# Antibody replacements against a molybdopterin synthase sulfur carrier subunit

The target is the molybdopterin synthase sulfur carrier subunit from Thermoprotei.

Target sequence: MKITILFFATLRDKFGKEKTVKLNRNSTRLIEVISKVDGLKEEIVEGGSIKKMYKILVNGINVEFLDKLDTLVRDGDEICIFPPAGGG

Starting antibody Fv, numbered sequentially along each chain: VH: QVQLPESGPRLVKPSETLSLTCSVSGESINDRKSYWTWIRQHPGKGLEWIGNIYPGGRTQYSPSLKTRLTISIDTSKNQFYLRLNSATAADTAVYYCARDYFTINPEYGTPDIRNVWGQGTTVTVSS VL: DIVMTQSPLSLPVTPGEPASISCRSSQSPLELGANVDLDWYLQKPGQSPQLLIYLELFRASGVPDRFSGSGSGTYFTLKISRVEAEDVGVYYCMQKSPRPHTFGQGTKVEIK

Predicted starting complex, target first:
């Protein structure tokens, strides 16, 4: 399967605009996809949870409305990762 | 070309269950890049969000309606449903279903959201 | 709940001139990166609402470039650079937070 990850704001400086993750599986957990991108897990995950103020969308849906890091992803799914918003 | 006709009884008696169907054509309701929404428009007032149903069956409900509200899907009929128990006159409205579809603009790599609403169906709650 | 307050509620316009509609939130809405998760919809007479702007500033497919969105803090604006007769209807802003999504009360735009 092939998963596209889009990065936004300051994450683009570290990871570029997008990464493609290819896996020999029908589906996997979101955390496994994150773990395939060097440095990404350390950037956005802490203690088994998404770091505060980071947002992750799977096909436009915030994973807080799904299964968080255990959310199942499949071929052609598109992931958007947003860092904490600039100062407010 | 996605179409979302709403259907159901136009008149509902107080205390009864308001039940509506959104029939989806032009796309599978199982599409992983879509989620499905109910919205209503009260007479003389604006729009009110009712709730969403996401791929995998998870729902998000308006807190004010949550205790009376069920949104469900029947994939074999390509339909999703609104059920609102214990109807009152305050539930009189035009009810819309809608689809939000997420993709990525291939030219710029930015989010591209597409949105389609049904034509709406009027439900009156009256004795 | 986040209350969205639109101004003006009624906006008479002259074709060819600019128009501006504002929407203010009672508290900071949720953000997705640099943008607030805020939509603008138009409901033309006798029609269902249609999406104009999403994520504060992106035009939906098929929406003319005379429509633009912007915002700062709790204040958001929809601008029409040159109003056309087909732009009449009721405009709504909507914020998409989990507690719950809420619409503004609407701005009726009509030709004067």
């Amino acid at each position: 399967m092939k998963i596209t990850i889009l990065f936004f704001a300051t994450l683009r400086d570290k990871f570029g605009k997008e990464k493609t993750v290819k896996l020999n599986r029908n589906s996997t957990r979101l955390i496994e996809v994150i773990s395939k991108v060097d440095g990404l897990k350390e950037e956005i995950v802490e203690g088994g949870s998404i770091k505060k103020m980071y947002k992750i969308l799977v096909n436009g849906i915030n994973v807080e409305f799904l299964d968080k890091l255990d959310t199942l992803v499949r071929d052609g799914d598109e992931i958007c990762i947003f860092p904490p918003a600039g100062g407010g | 070309q996605v179409q979302l006709p709403e259907s159901g009884p136009r008149l509902v008696k107080p205390s009864e269950t308001l039940s509506l169907t959104c029939s989806v054509s032009g796309e599978s309701i199982n599409d992983r890049k879509s989620y499905w929404t109910w919205i209503r428009q009260h007479p003389g007032k604006g729009l009110e969000w009712i709730g969403n149903i996401y791929p995998g069956g998870r729902t998000q409900y308006s807190p004010s309606l949550k205790t009376r509200l069920t949104i469900s899907i029947d994939t074999s009929k390509n339909q999703f449903y609104l059920r609102l128990n214990s109807a009152t006159a305050a539930d009189t409205a035009v009810y819309y279903c809608a689809r939000d579809y997420f993709t990525i603009n291939p030219e710029y790599g930015t989010p591209d959201i597409r949105n389609v609403w049904g034509q709406g169906t009027t439900v009156t709650v009256s004795s | 709940d986040i209350v969205m307050t639109q101004s003006p509620l009624s906006l008479p316009v002259t074709p060819g001139e600019p128009a501006s509609i504002s929407c203010r939130s009672s508290q900071s809405p949720l953000e997705l990166g640099a943008n607030v998760d805020l939509d603008w919809y138009l409901q033309k007479p006798g029609q269902s609402p249609q999406l104009l702007i999403y994520l504060e500033l992106f035009r939906a497919s098929g929406v003319p470039d005379r429509f633009s969105g912007s915002g700062s803090g709790t204040y958001f604006t929809l601008k029409i650079s040159r109003v056309e007769a087909e732009d009449v209807g009721v405009y709504y802003c909507m914020q998409k937070s989990p507690r719950p999504h809420t619409f503004g009360q609407g701005t009726k735009v009509e030709i004067k």

All structures and binding changes here are computational predictions, not measurements.

## Step 1: heavy Arg58→Lys

Does heavy Arg58→Lys help binding, hurt it, or make no difference?

Prediction: It helps. In CDR-H2, lysine does what arginine did, resting against target Leu66, hydrogen-bonding to its backbone and forming a salt bridge with target Asp67. Light His101 also gains contact with target Phe65, so the shorter side chain may let this patch settle better. The variant becomes the reference, the best design so far and the base for further replacements.

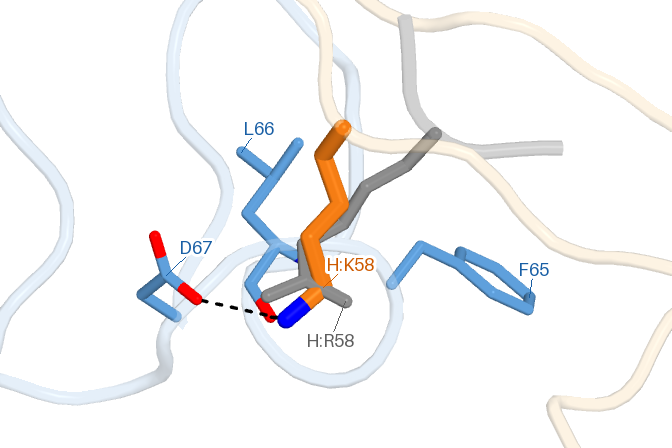
Heavy Arg58→Lys, with the old side chain gray, the new one orange, and target Phe65, Leu66 and Asp67 blue. Throughout, dashed lines are the polar contacts of just the one model drawn; only those that persist from model to model count as bonds in the text.

## Step 2: heavy Lys33→Ala

Is heavy Lys33→Ala expected to enhance or reduce affinity?

Prediction: It is expected to reduce it greatly, and the replacement is dropped. This CDR-H1 lysine lies against target Asn59 and, in the starting design, also pairs with target Glu78. With alanine, the antibody cannot be placed reliably. Losing both reach and positive charge is a plausible cause.

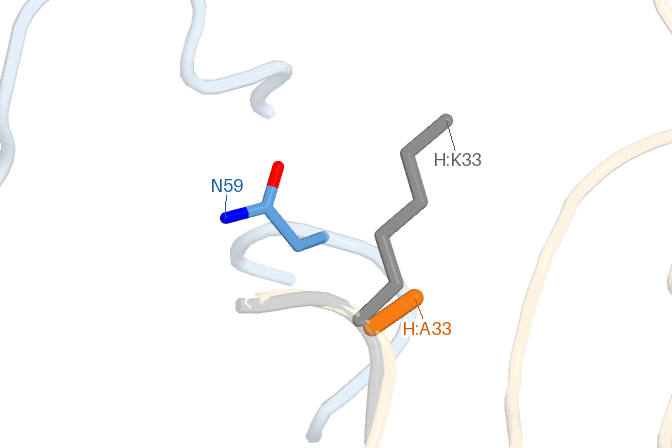
Heavy Lys33→Ala near target Asn59, with the variant overlaid on the earlier pose.

## Step 3: heavy Ser34→Tyr

What does heavy Ser34→Tyr do to binding?

Prediction: Decline, and a steep one. Serine in CDR-H1 only grazes target Ile61, yet tyrosine leaves no dependable model of the complex. So little contact cannot explain the result, though a bulky ring might distort the loop. Serine stays.

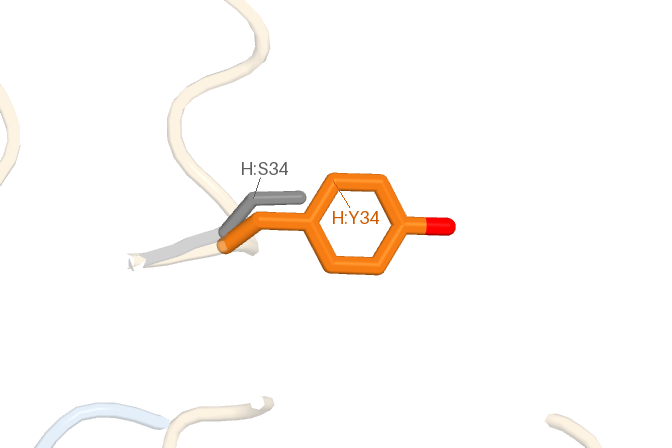
Heavy Ser34→Tyr overlaid on the earlier pose, with no target residue near enough to draw.

## Step 4: heavy Lys33→Gln + light Ser97→Asn

Would you expect heavy Lys33→Gln + light Ser97→Asn to destabilise the complex?

Prediction: Yes, it is likely to be severely destabilised, and neither replacement is kept. Heavy Lys33 contacts target Asn59, while light Ser97 in CDR-L3 brushes target Phe65. The variant has no convincing pose. As in step 2, heavy position 33 loses its charge, but the two replacements cannot be judged separately.

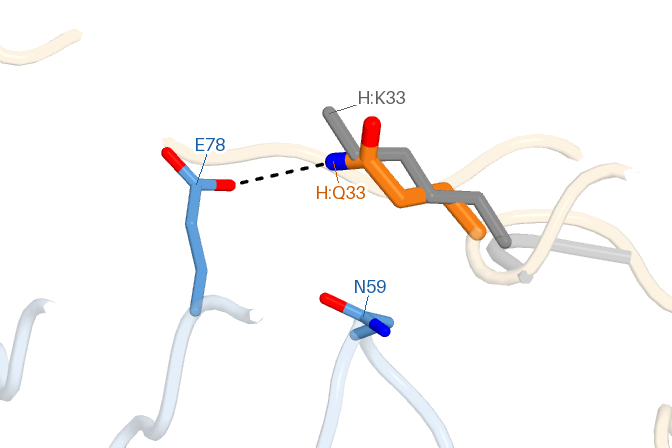
Heavy Lys33→Gln beside target Asn59 and Glu78.

## Step 5: heavy Lys58→Phe + light Leu30→Val

Is binding preserved with heavy Lys58→Phe + light Leu30→Val?

Prediction: No, it is greatly reduced, and the reference stands. Phenylalanine cannot reproduce lysine's polar bonds to target Leu66 and Asp67. In CDR-L1, valine shortens a side chain that leans on target Phe65. Either change could account for the lack of a reliable pose.

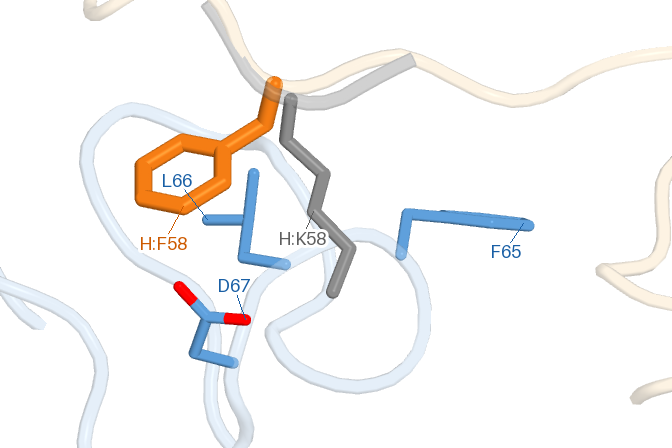
Heavy Lys58→Phe near target Phe65, Leu66 and Asp67, overlaid on the earlier pose.

## Step 6: heavy Tyr108→Glu

How would you rate heavy Tyr108→Glu: helpful, harmful or neutral?

Prediction: Very helpful, and it becomes the reference. This CDR-H3 position goes from skimming target Phe8 to skimming target Lys17, and the pose shifts. Heavy Phe102 now meets target Asn59 and Cys80, and heavy Lys33 hydrogen-bonds to the backbone of target Gly76, while light Leu32 leaves target Leu57. Glutamate forms no salt bridge, so the benefit may come mostly from reseating the antibody.

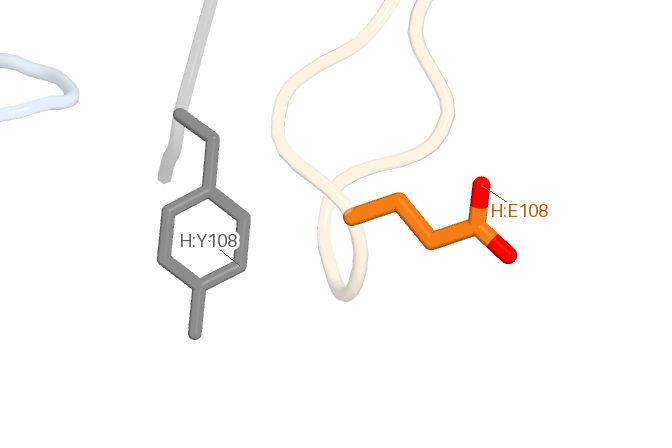
Heavy Tyr108→Glu, with the old binder overlaid on the new pose and no target residue near enough to draw.

## Step 7: heavy Lys58→Pro + light Tyr54→Gln

Should heavy Lys58→Pro + light Tyr54→Gln raise or lower affinity?

Prediction: It should lower it sharply, so both are discarded. Proline removes the side chain that engages target Leu66 and Asp67, and may bend CDR-H2. Light Tyr54, a framework residue, hydrogen-bonds to the backbone of target Gly60 in the reference. The variant's placement is too uncertain to show which change matters more.

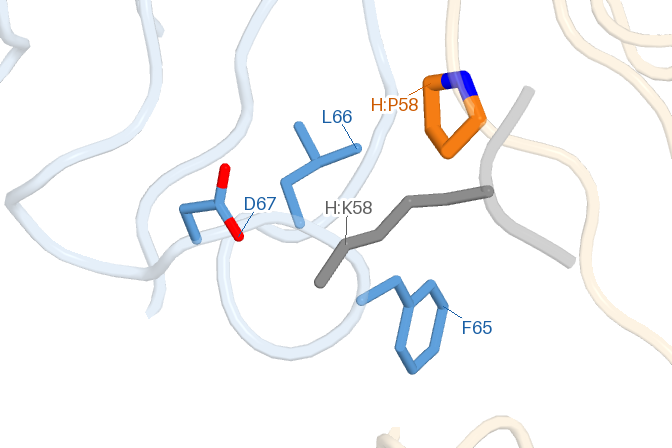
Heavy Lys58→Pro beside target Phe65, Leu66 and Asp67.

## Step 8: heavy Ile104→Arg

Which word describes the effect of heavy Ile104→Arg on binding?

Prediction: Decline, so isoleucine stays. Both residues lie against target Leu6 and Glu78, and arginine adds salt bridges to target Glu18 and Glu78. However, hydrogen bonds to Glu78 from this residue's backbone and from heavy Thr103 disappear, as does light Asp37's packing on target Lys55. A compact hydrophobic side chain apparently seats CDR-H3 better than extra charge does.

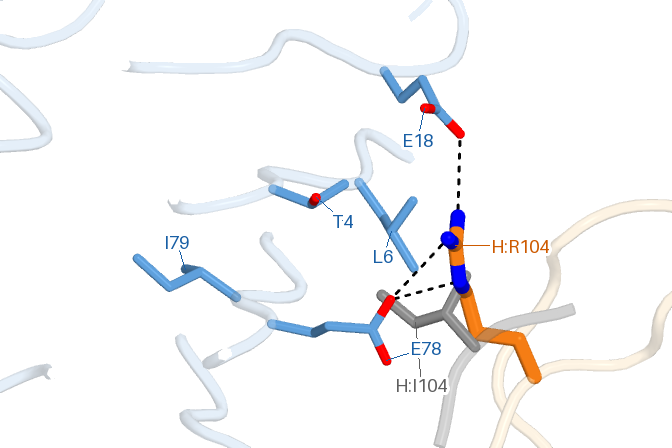
Heavy Ile104→Arg among target Thr4, Leu6, Glu18, Glu78 and Ile79.

## Step 9: heavy Phe102→Trp

Is heavy Phe102→Trp likely to destabilise the complex?

Prediction: Yes, and it is not carried forward. Tryptophan retains this CDR-H3 position's contacts with target Asn59, Gly60 and Cys80 and also reaches target Leu57. Light Pro98 gains target Glu64, but heavy Lys33 loses its bond to target Gly76. The larger ring may fit less comfortably despite touching more.

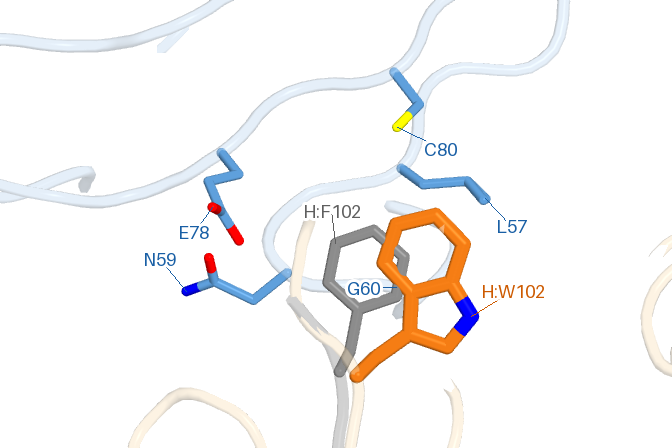
Heavy Phe102→Trp among target Leu57, Asn59, Gly60, Glu78 and Cys80.

## Step 10: light Ser97→Lys

Does the light Ser97→Lys variant preserve binding?

Prediction: No, binding is reduced, and serine is retained. Both side chains make only glancing contact with target Phe65, so lysine brings a charge without gaining a partner. The contacts offer no clear explanation for the decline.

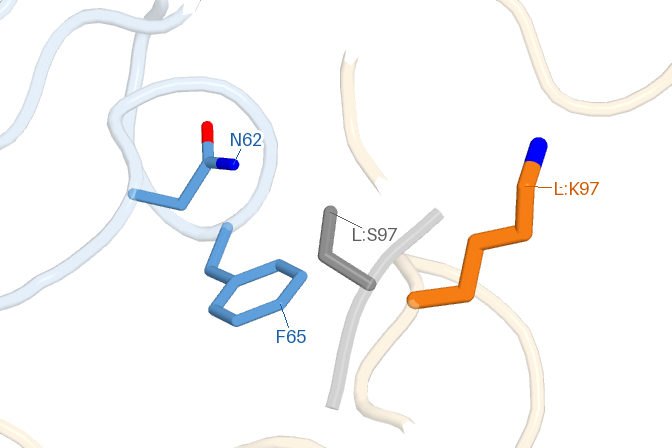
Light Ser97→Lys near target Asn62 and Phe65.

## Step 11: heavy Tyr35→Ile

Does heavy Tyr35→Ile help, hurt, or leave binding alone?

Prediction: It hurts, and the reference is unchanged. Isoleucine still meets target Ile61 from CDR-H1, but heavy Gln60 loses contact with target Phe65. The broad tyrosine ring may support this patch better than a branched side chain can.

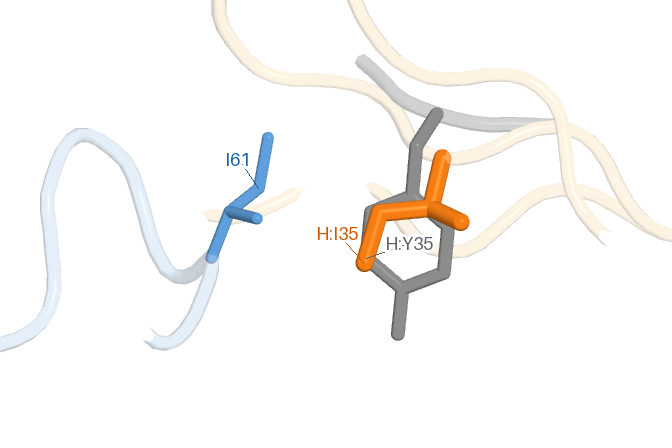
Heavy Tyr35→Ile beside target Ile61.

## Step 12: heavy Pro106→Leu + light Tyr54→Leu

Is heavy Pro106→Leu + light Tyr54→Leu expected to be affinity-enhancing or affinity-reducing?

Prediction: Enhancing, and the pair enters the reference. Proline in CDR-H3 scarcely reaches target Glu18, whereas leucine rests on target Thr4 and Glu18 and makes a backbone hydrogen bond to target Lys17. Light Leu54 gives up the bond to target Gly60 and has no consistent contact.

Elsewhere, heavy Phe102 gains target Leu57 and light Pro98 gains target Glu64, while heavy Lys33 releases target Gly76. A better-seated CDR-H3 is a plausible explanation, but neither replacement is tested alone.

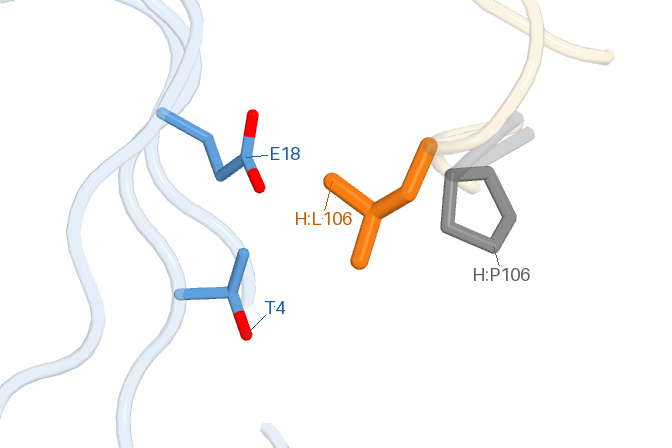
Heavy Pro106→Leu beside target Thr4 and Glu18.

## Step 13: light Gly33→Phe

What is the binding consequence of light Gly33→Phe?

Prediction: None, or nearly so, and glycine stays. In CDR-L1, glycine sits at the fringe of target Lys52 and Met53, and phenylalanine only brushes Lys52. The ring seems to be tolerated without finding a surface to cover.

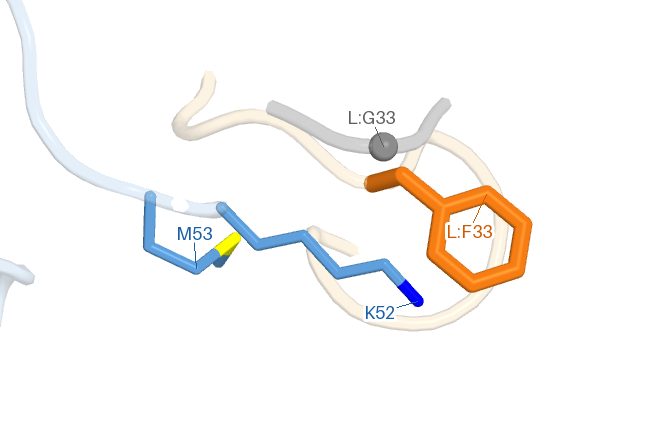
Light Gly33→Phe near target Lys52 and Met53.

## Step 14: heavy Lys58→Met

Would you expect heavy Lys58→Met to make the complex less stable?

Prediction: No, stability likely stays about the same, and the reference keeps lysine. Methionine still lies against target Leu66, without the backbone hydrogen bond or the salt bridge to target Asp67. A slender, flexible side chain therefore appears sufficient, and lost charge alone is unlikely to explain steps 5 and 7.

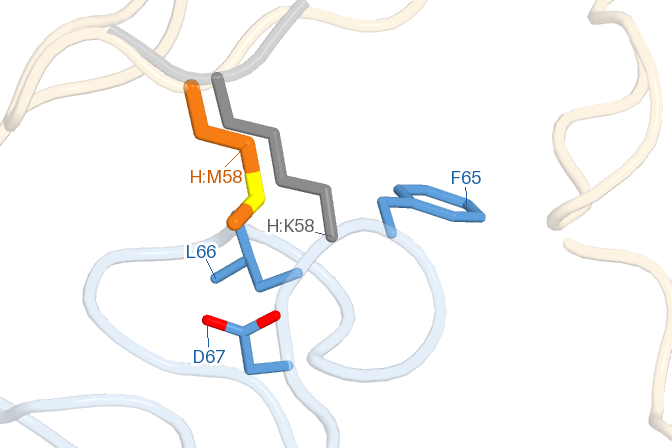
Heavy Lys58→Met beside target Phe65, Leu66 and Asp67.

## Step 15: heavy Arg32→His + heavy Gly109→Ser

Is binding maintained with heavy Arg32→His + heavy Gly109→Ser?

Prediction: No, it is reduced, and both are set aside. In CDR-H1, histidine keeps the backbone bond to target Asn59 and replaces a like-charge encounter with target Arg74 with a hydrogen bond, but loses the salt bridge to target Asp77. In CDR-H3, serine keeps the backbone bond to target Arg12 and adds contact with target Lys17.

Meanwhile, heavy Leu106 loses target Thr4 and its bond to Lys17, and heavy Phe102 loses target Leu57. The missing salt bridge, a disturbed CDR-H3, or both could be responsible.

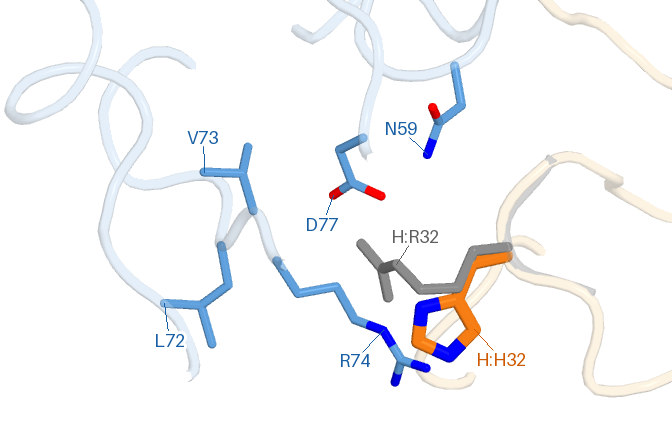
Heavy Arg32→His among target Asn59, Leu72, Val73, Arg74 and Asp77.

## Step 16: light Pro98→Ile

Is light Pro98→Ile helpful, harmful or neutral for binding?

Prediction: Very harmful, so proline remains. Proline in CDR-L3 nestles against target Glu64 and Phe65, while isoleucine makes no lasting contact. Light Pro29 and Asn35 also lose target Met53, although light Leu30 gains it, and light Asp37 stops packing on target Lys55. Proline's rigidity may help position the light chain's loops.

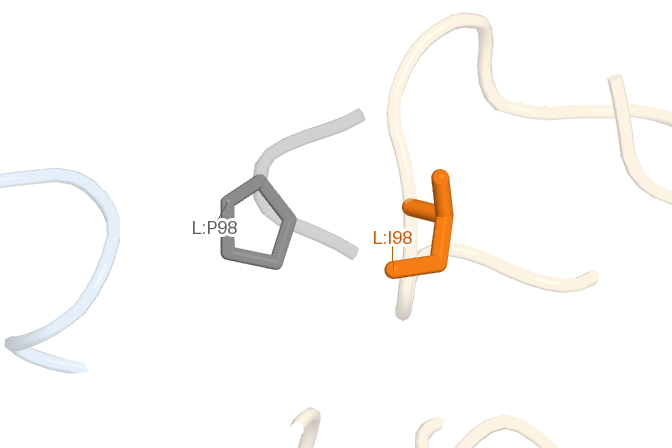
Light Pro98→Ile, with the old binder overlaid on the new pose and no target residue near enough to draw.

## Step 17: heavy Lys33→Arg

Would you expect heavy Lys33→Arg to increase or decrease affinity?

Prediction: A decrease is expected, and lysine is kept. Arginine preserves the contact with target Asn59 and the salt bridge to target Glu78, and adds a bond to the backbone of target Gly76. It no longer packs against Glu78, however. Alongside steps 2 and 4, this suggests that both lysine's charge and its shape matter.

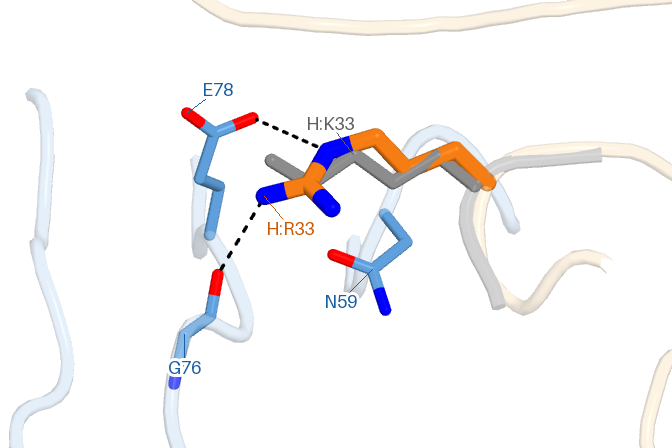
Heavy Lys33→Arg beside target Asn59, Gly76 and Glu78.

## The resulting design

The best design overall comes from step 12 and carries heavy Arg58→Lys + heavy Pro106→Leu + heavy Tyr108→Glu + light Tyr54→Leu. It is predicted to bind far better than the starting antibody, with a confidently modelled interface.

Final sequence: VH: QVQLPESGPRLVKPSETLSLTCSVSGESINDRKSYWTWIRQHPGKGLEWIGNIYPGGKTQYSPSLKTRLTISIDTSKNQFYLRLNSATAADTAVYYCARDYFTINLEEGTPDIRNVWGQGTTVTVSS VL: DIVMTQSPLSLPVTPGEPASISCRSSQSPLELGANVDLDWYLQKPGQSPQLLILLELFRASGVPDRFSGSGSGTYFTLKISRVEAEDVGVYYCMQKSPRPHTFGQGTKVEIK

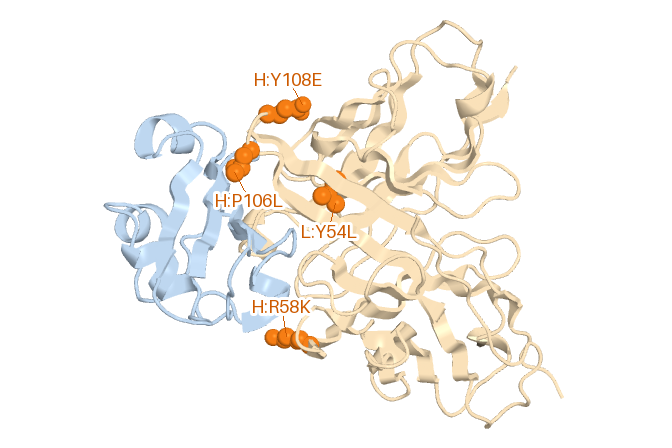
The whole final complex, with the target pale blue, the binder pale orange, and side chains that differ from the start as orange spheres.

## What this target wants from a binder

At the target's acidic Asp77 and Glu78, the predictions favor heavy Arg32 and especially heavy Lys33. Across the neighbouring strands, they favor moderately sized hydrophobic residues in CDR-H3: Phe102 over target Leu57 and Cys80, and Ile104 over target Leu6. Heavy Leu106 against target Thr4 and Glu18 is favored together with light Leu54, and heavy position 108 does much better as glutamate than as tyrosine.

Around target Ile61, Glu64 and Phe65, the predictions favor an aromatic ring at heavy 35 and proline at light 98. Target Leu66 suits a slender side chain at heavy 58, either lysine or methionine, with charge apparently optional.

The predictions argue against removing the charge at heavy 33, enlarging the small serines at heavy 34 and light 97, or replacing light Pro98 with isoleucine. They also discourage trading a good fit for extra contacts, since heavy Arg33, Trp102 and Arg104 each add interactions yet lower predicted binding.